A phenylalanine on one of the target's helices sat at the centre of the binding site, offering its aromatic ring to the CDR loops of a nanobody (VHH). The target was a tetratricopeptide repeat protein from Bacteroidota. All structures and binding effects here were computed, and only experiments could confirm them.

Target sequence: MSSRLEKLQAFLQENPTDAFLIFALAKEFEKTGDQSRAAAQYEKLVREIPDYVGTYYHFGKLLESMGQAEQAIQMYQAGMEIAKTQGDQHAFSELAGAKLGLTDD

Starting nanobody: QLQLVETGGGLVKPGGSLRLSCVVSGFTSRYYEYAWVRQAPGKELEWVSSITSHSGNTYYEDSVKGRFTISTDNAKNTLYLQMSSLKPEDTAVYYCARLDYMDYDYDYWGQGTQVTVSS

Co-folded model of the target and the binder:
């Protein structure tokens, strides 16, 4: 498998709770088509590092691609609440747009 | 409008030191990650070092670990790469880059600064 995956896993051995590394690992699994392992990493982020707002947008998009629109909406909503608490208007706007795309027409 | 500008490159003898700076102006997000990437003559781009915005952890390519230090000064919106024990193989154009968490790709790059390590 790619040297990027091996390097991410090595870095995670040194810093197993680094939100960006867990997120990057999820993205690498998505890139290789391993949706189940990608989802497991996003679930770890939601459970253990719930204030990492990037999780909610990307996990929501993965859930959409897996046909789980209701769960995607829940992720976008949760992310909007986190973004609002953090004053992150950009993340809030992106999450709101993604949620609207699933509930509007 | 986001802009990244690298400075601090130059000609240095083996064993010498340089500090590269990258001034970031414009919009910045809490979860954008920054990196130094280099390109030696005739070679592909090589990731050198990253600093994560959430945890502040630093990561290094094996060949520079122990010799290079990445850091930030958030008050100045500046990313640094302190390079020491420089070797001829470190000769490259060095870029600072930002990872966009929405695209998960390096979407903003500086113009690059030349580092030349030569006797």
């Amino acid at each position: 498998m790619s040297s990027r995956l091996e390097k991410l896993q090595a870095f995670l051995q040194e810093n197993p709770t680094d939100a960006f590394l867990i997120f990057a690992l999820a993205k690498e699994f998505e890139k290789t088509g391993d949706q189940s392992r990608a989802a497991a990493q996003y679930e770890k982020l939601v459970r253990e590092i719930p204030d990492y707002v990037g999780t909610y947008y990307h996990f929501g998009k993965l859930l959409e691609s897996m046909g789980q629109a209701e769960q995607a909406i829940q992720m976008y909503q949760a992310g909007m609440e986190i973004a609002k608490t953090q004053g992150d208007q950009h993340a809030f706007s992106e999450l709101a747009g993604a949620k609207l795309g699933l509930t509007d027409d | 409008q986001l802009q990244l500008v690298e400075t601090g490159g130059g000609l240095v003898k083996p064993g010498g030191s340089l500090r590269l700076s990258c001034v970031v102006s414009g919009f910045t997000s809490r979860y954008y990650e920054y990196a130094w990437v280099r390109q030696a003559p005739g070679k592909e781009l090589e990731w050198v070092s990253s600093i994560t915005s959430h945890s502040g952890n630093t990561y290094y390519e094996d060949s520079v670990k122990g010799r290079f230090t990445i850091s930030t000064d958030n008050a100045k919106n500046t990313l640094y790469l302190q390079m020491s024990s420089l070797k001829p193989e470190d000769t490259a154009v060095y870029y600072c880059a930002r990872l966009d968490y929405m695209d998960y790709d390096y979407d903003y790059w500086g113009q690059g600064t030349q580092v030349t390590v030569s006797s």

Numbering ran sequentially along each chain, without an antibody scheme. The phenylalanine, target F20, touched binder E33, T52, L99 and Y104. Nearby, target D18 accepted hydrogen bonds from S55, N57 and Y59 of the binder's CDR2. Each mutant was made from the template, meaning the best design up to that point, and compared with it.

## Mutant 1: S55H, Y59Q, Y101D

S55H and Y59Q in CDR2, with Y101D in CDR3, ranked lower than the starting template. Binder S55 and Y59 had hydrogen-bonded to target D18, Y59 had also covered target F11 and L21, and Y101 had rested on target G54. The mutant could not be placed reliably, and no single mutation could be blamed.

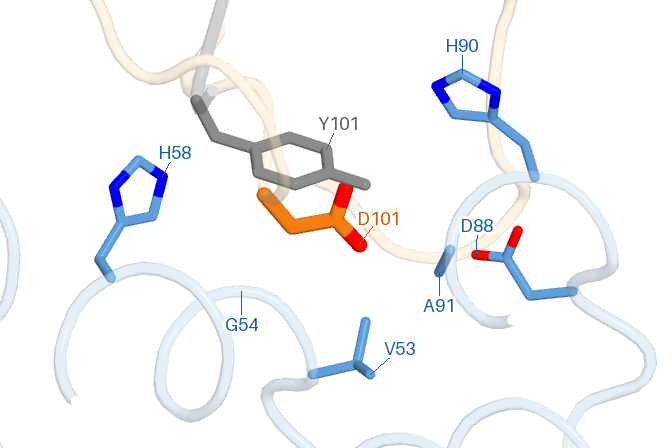
Y101D, with the old side chain in gray, the new one in orange and target residues, including G54, H58 and D88, in blue. In every panel, a dashed line is a polar contact in that particular model; the description keeps to bonds found in a majority of the models.

## Mutant 2: Y104D

Y104D in CDR3 was a predicted loss. The tyrosine had lain against target F20, F23, A24 and K27 and hydrogen-bonded to target R4. No dependable complex emerged, plausibly because a short, charged aspartate could not cover that largely nonpolar surface.

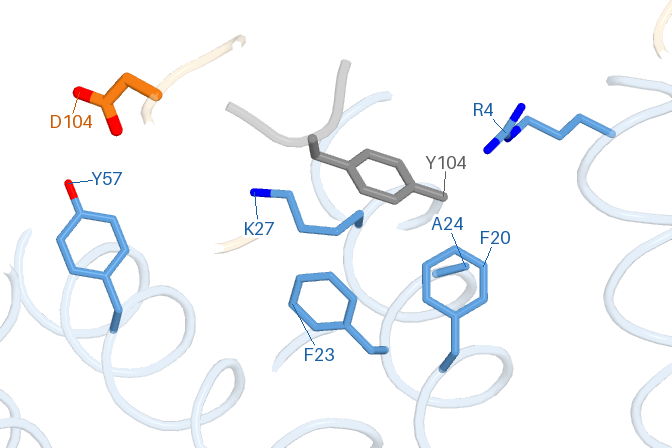
Y104D laid onto the template's pose, with target R4, F20, F23, A24 and K27.

## Mutant 3: E33V, T52K, Y101T

The combination of E33V, T52K and Y101T, one in each CDR, scored below the template. Binder E33 and T52 had both touched target F20, and E33 had hydrogen-bonded to target Y52. A long, charged lysine may have fitted poorly beside the phenylalanine, but the binding mode was uncertain and the mutations were not separated.

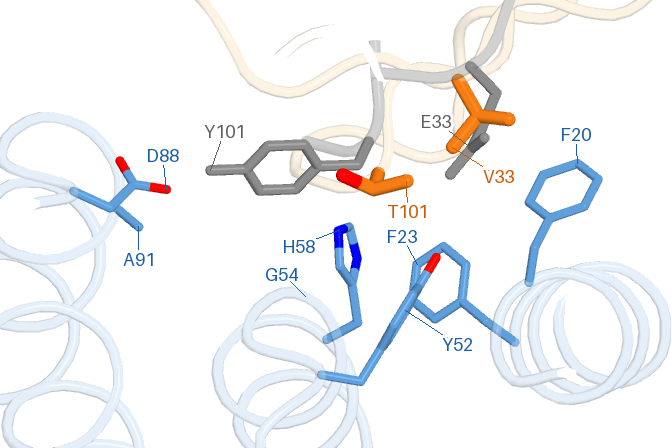
Y101T and E33V, with target F20, Y52, G54 and H58.

## Mutant 4: N57R

N57R in CDR2 made the nanobody less likely to bind, by the model. The asparagine had donated a hydrogen bond to target D18. Arginine could in principle pair with that aspartate, but no convincing arrangement was found, perhaps because it was too long for the space.

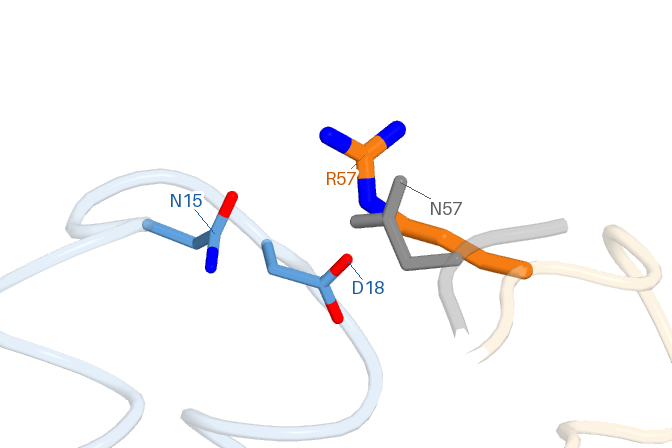
N57R beside target N15 and D18.

## Mutant 5: Y59I

Y59I in CDR2 ranked higher and became the template. Isoleucine kept the packing against target F11 and L21, although the hydrogen bonds from binder Y59 and S55 to target D18 disappeared. A nonpolar side chain evidently sufficed on this patch, but the contacts did not explain why it did better.

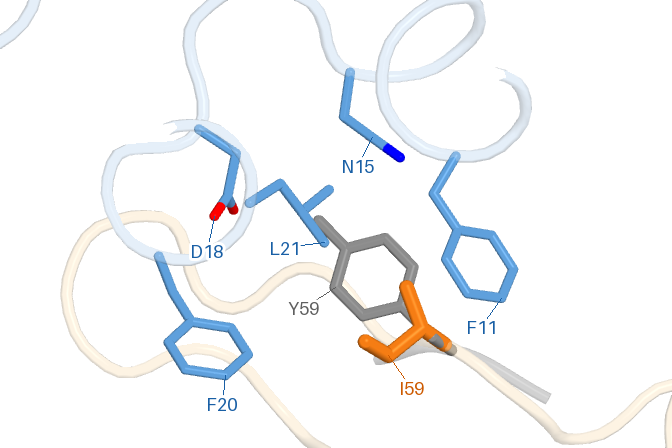
Y59I, with target F11, D18 and L21.

## Mutant 6: Y101E

Y101E in CDR3 was expected to reduce affinity sharply. Glutamate kept the contact with target G54 and the backbone hydrogen bond to target H58, and also touched target Y52. However, it lay close to target D88, where like charges probably repelled. The nanobody shifted, gaining a salt bridge from its E33 to target R4 but losing contacts that included framework W47 on target F11.

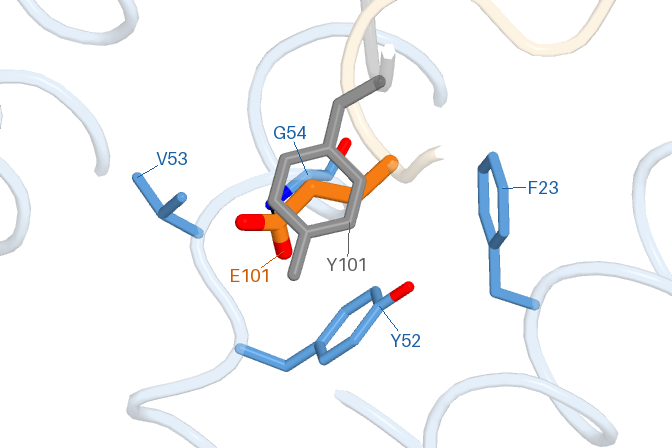
Y101E, with target F23, Y52, V53 and G54.

## Mutant 7: E33L, I59Y, Y101E

Together, E33L, I59Y and Y101E scored above the template and were all carried forward. In a shifted pose, binder L33 met target F20, offering the ring a nonpolar partner in place of an acid. The restored Y59 lay against target F11, E14, N15 and L21, with a hydrogen bond to N15.

Binder E101 now touched target F20 and F23 and hydrogen-bonded to target H58, without the close approach to target D88. Since Y101E alone had been a large predicted loss, its effect appeared to depend on the accompanying mutations and the pose. The gain belonged to the set as a whole.

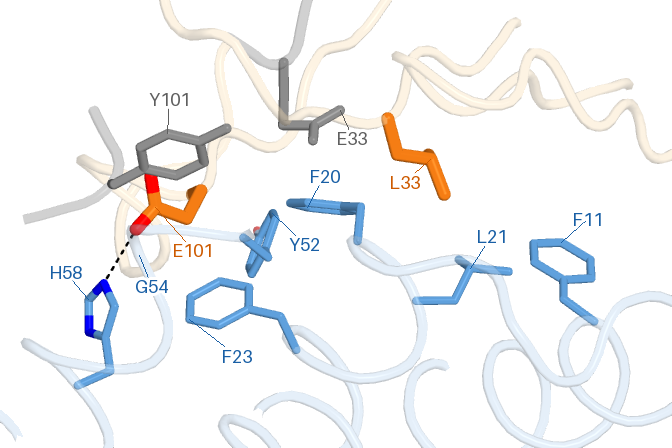
Y101E and E33L, with target F20, F23, Y52 and H58.

## Mutant 8: D105G

D105G in CDR3 ranked lower. The aspartate had only grazed target K31, and glycine made no lasting contact, while neighbouring binder Y104 came off target F20. Glycine's flexibility may have loosened the loop that held the tyrosine.

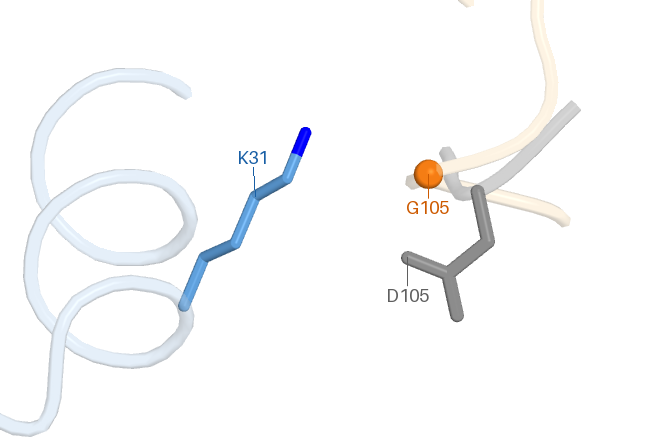
D105G near target K31.

## Mutant 9: Y59E

With Y59E in CDR2, the nanobody was far less likely to bind, by the model, and had no well-defined position on the target. Both tyrosine and isoleucine had covered target F11 and L21. Burying a carboxylate against those hydrophobic residues was probably costly.

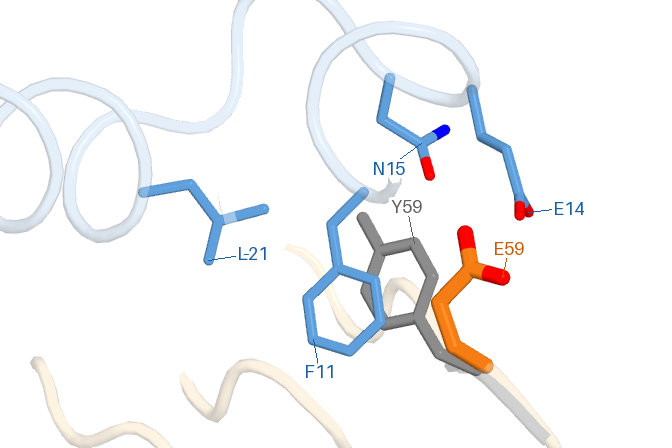
Y59E overlaid on the template's pose, with target F11, E14, N15 and L21.

## Mutant 10: Y31N, L99V, E101N

Y31N in CDR1, with L99V and E101N in CDR3, gave a large predicted loss. Binder Y31 had touched target Y52, L99 had touched target R4 and F20, and E101 had spanned target F20, F23 and H58. Shortening all three may have removed too much support around the central ring, although there was no trustworthy structure to check this against.

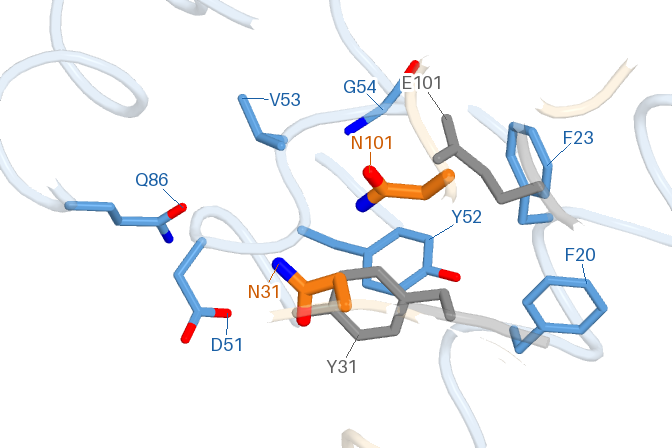
E101N and Y31N, with target F20, F23 and Y52.

## Mutant 11: Y104N

Y104N in CDR3 scored far below the template. The tyrosine had stretched along target F20, F23, A24, K27, E28 and K31, hydrogen-bonding to E28 and the A24 backbone. Asparagine, like aspartate earlier, left the complex unresolved. Because it was neutral, the missing ring seemed a better explanation for both results than charge.

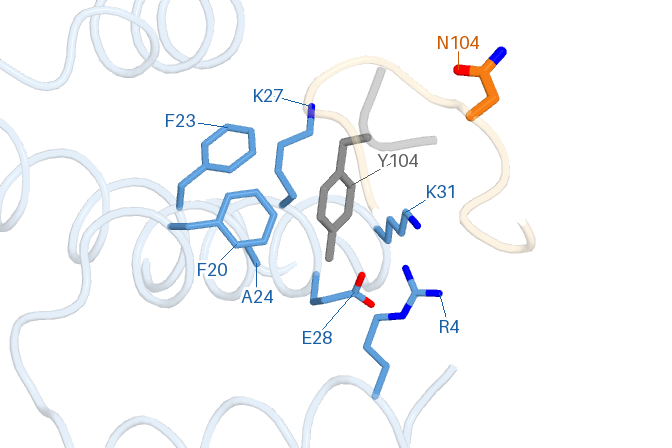
Y104N placed on the template's pose, with target F23, A24, K27 and E28.

## Mutant 12: Y31N

Y31N alone was expected to enhance affinity, and this mutant became the template. The asparagine in CDR1 kept contact with target Y52 and added target F20. Binder T52 also gained target F20, and binder H54 settled onto target A19 and Y52. In exchange, binder E101 left target F20, and Y104 left target F20 and F23.

The smaller residue may have let CDR1 and CDR2 sit closer. The result also suggested that the loss in mutant 10 involved L99V, E101N or their combination with Y31N.

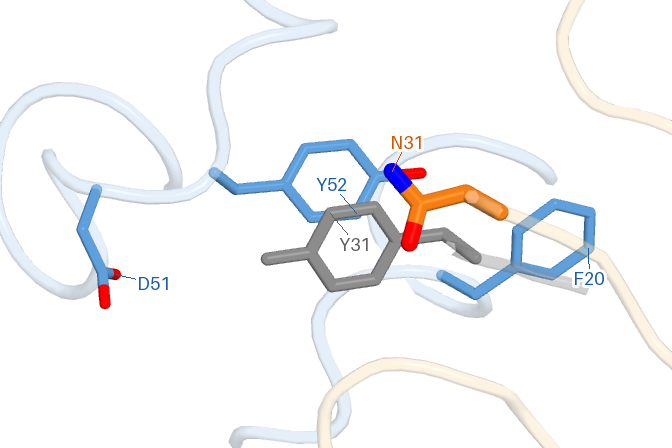
Y31N, with target F20, D51 and Y52.

## Mutant 13: D107K

D107K in CDR3 was a predicted loss. The aspartate had formed a salt bridge with target R4, whereas lysine set a positive charge beside that arginine, probably turning attraction into repulsion. Among other changes, binder N31 lost its contact with target F20.

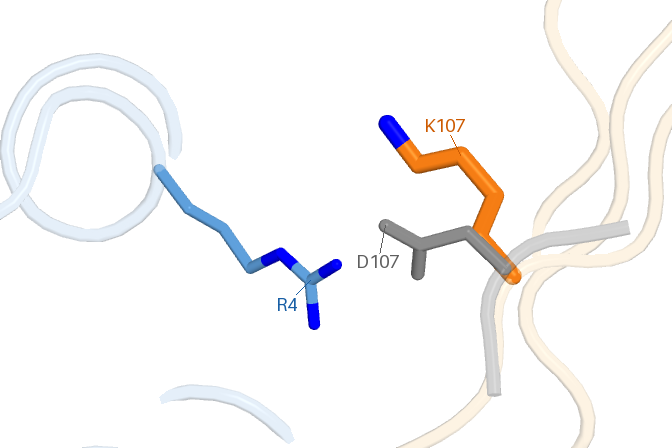
D107K beside target R4.

## Mutant 14: S53Q

S53Q in CDR2 ranked far lower. Serine had only brushed target F20, and glutamine found no stable partner. Elsewhere, binder N31, W47 and T52 lost their packing on target F20, K7 and D18, respectively, while new contacts included a salt bridge from binder E61 to target K7. The extra bulk may have disturbed the loops, but the local contacts did not explain so large a drop.

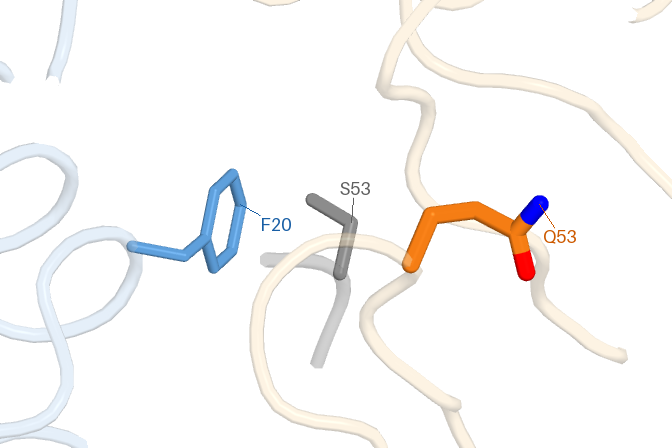
S53Q near target F20.

## Mutant 15: L33I

L33I in CDR1 was expected to reduce affinity greatly. Both isomers touched target F20, but binder S55 lost its hydrogen bond to target D18 and binder L99 came away from target R4. Branching closer to the backbone may have displaced neighbouring residues, though the contacts accounted only partly for the effect.

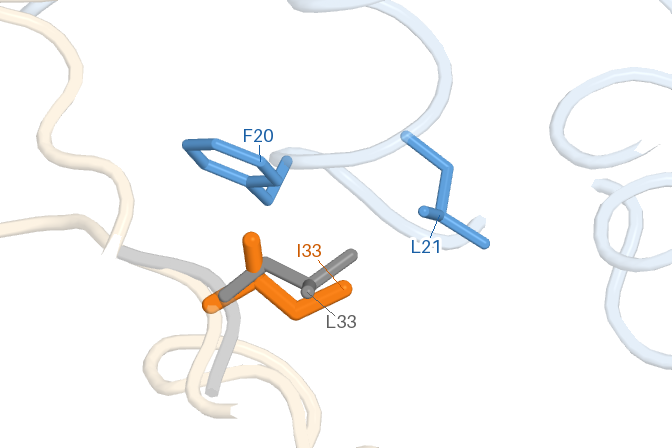
L33I, with target F20 and L21.

## Mutant 16: D107N

D107N in CDR3 scored below the template. The salt bridge to target R4 became a hydrogen bond, and binder E101 lost its hydrogen bond to target Y52, while binder H54 gained one to target D51. As asparagine nearly matched aspartate in shape, this result and D107K both suggested that the negative charge mattered.

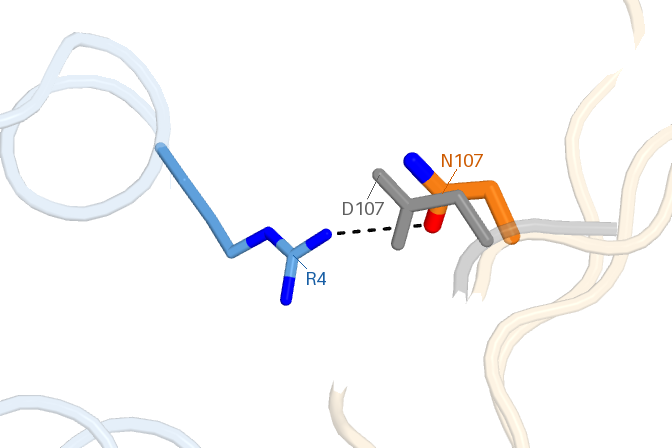
D107N beside target R4.

## Mutant 17: S55K

S55K in CDR2 brought a large predicted loss. Serine had hydrogen-bonded to target D18, but lysine made no persistent contact despite its complementary charge. Binder N31 and H54 also came off target F20 and Y52, respectively. As with N57R, a short hydrogen-bond donor seemed to suit this aspartate better than a long cation.

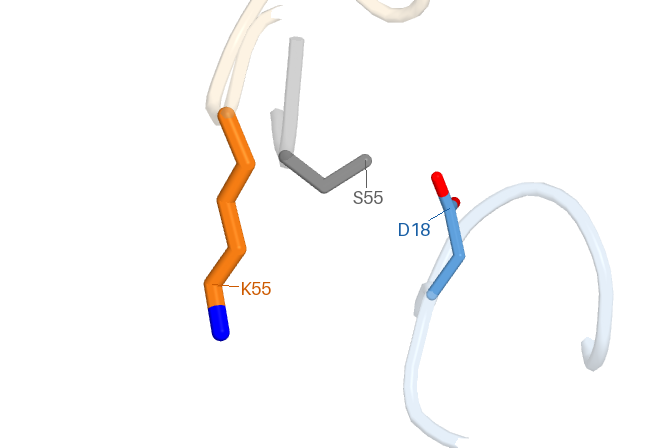
S55K near target D18.

## The final design

Mutant 12 was the best overall and ranked far higher than the start, with a confidently predicted interface. It carried Y31N, E33L and Y101E, position 59 having returned to tyrosine.

Final nanobody: QLQLVETGGGLVKPGGSLRLSCVVSGFTSRNYLYAWVRQAPGKELEWVSSITSHSGNTYYEDSVKGRFTISTDNAKNTLYLQMSSLKPEDTAVYYCARLDEMDYDYDYWGQGTQVTVSS

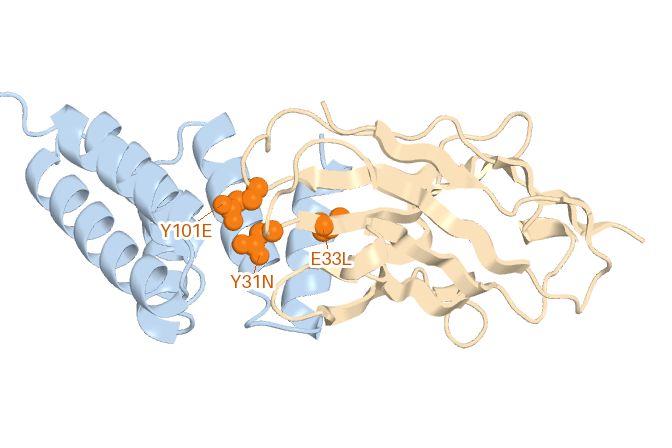
The whole final complex, with the target in pale blue, the binder in pale orange and the side chains that differ from the start as orange spheres.

## What the predictions favored

Around target F20 and Y52, the predictions favored a close fit, with asparagine over tyrosine at binder position 31 and leucine over isoleucine at 33, alongside binder T52 and L99. Target F11 and L21 suited a hydrophobic or aromatic residue at binder 59, and the target helix from A24 to K31 suited a tyrosine at binder 104.

Among polar contacts, the predictions favored short donors at binder 55 and 57 for target D18, and an aspartate at binder 107 for target R4. Glutamate at binder 101 was favored only together with L33 and Y59, in a pose that kept it clear of target D88.

The binder changes to avoid, by the model, were long cations at 55 or 57, an acid at 59, small polar residues at 104 and loss of the negative charge at 107. Glutamine at 53 and glycine at 105 were also disfavored, even though those positions hardly met the target.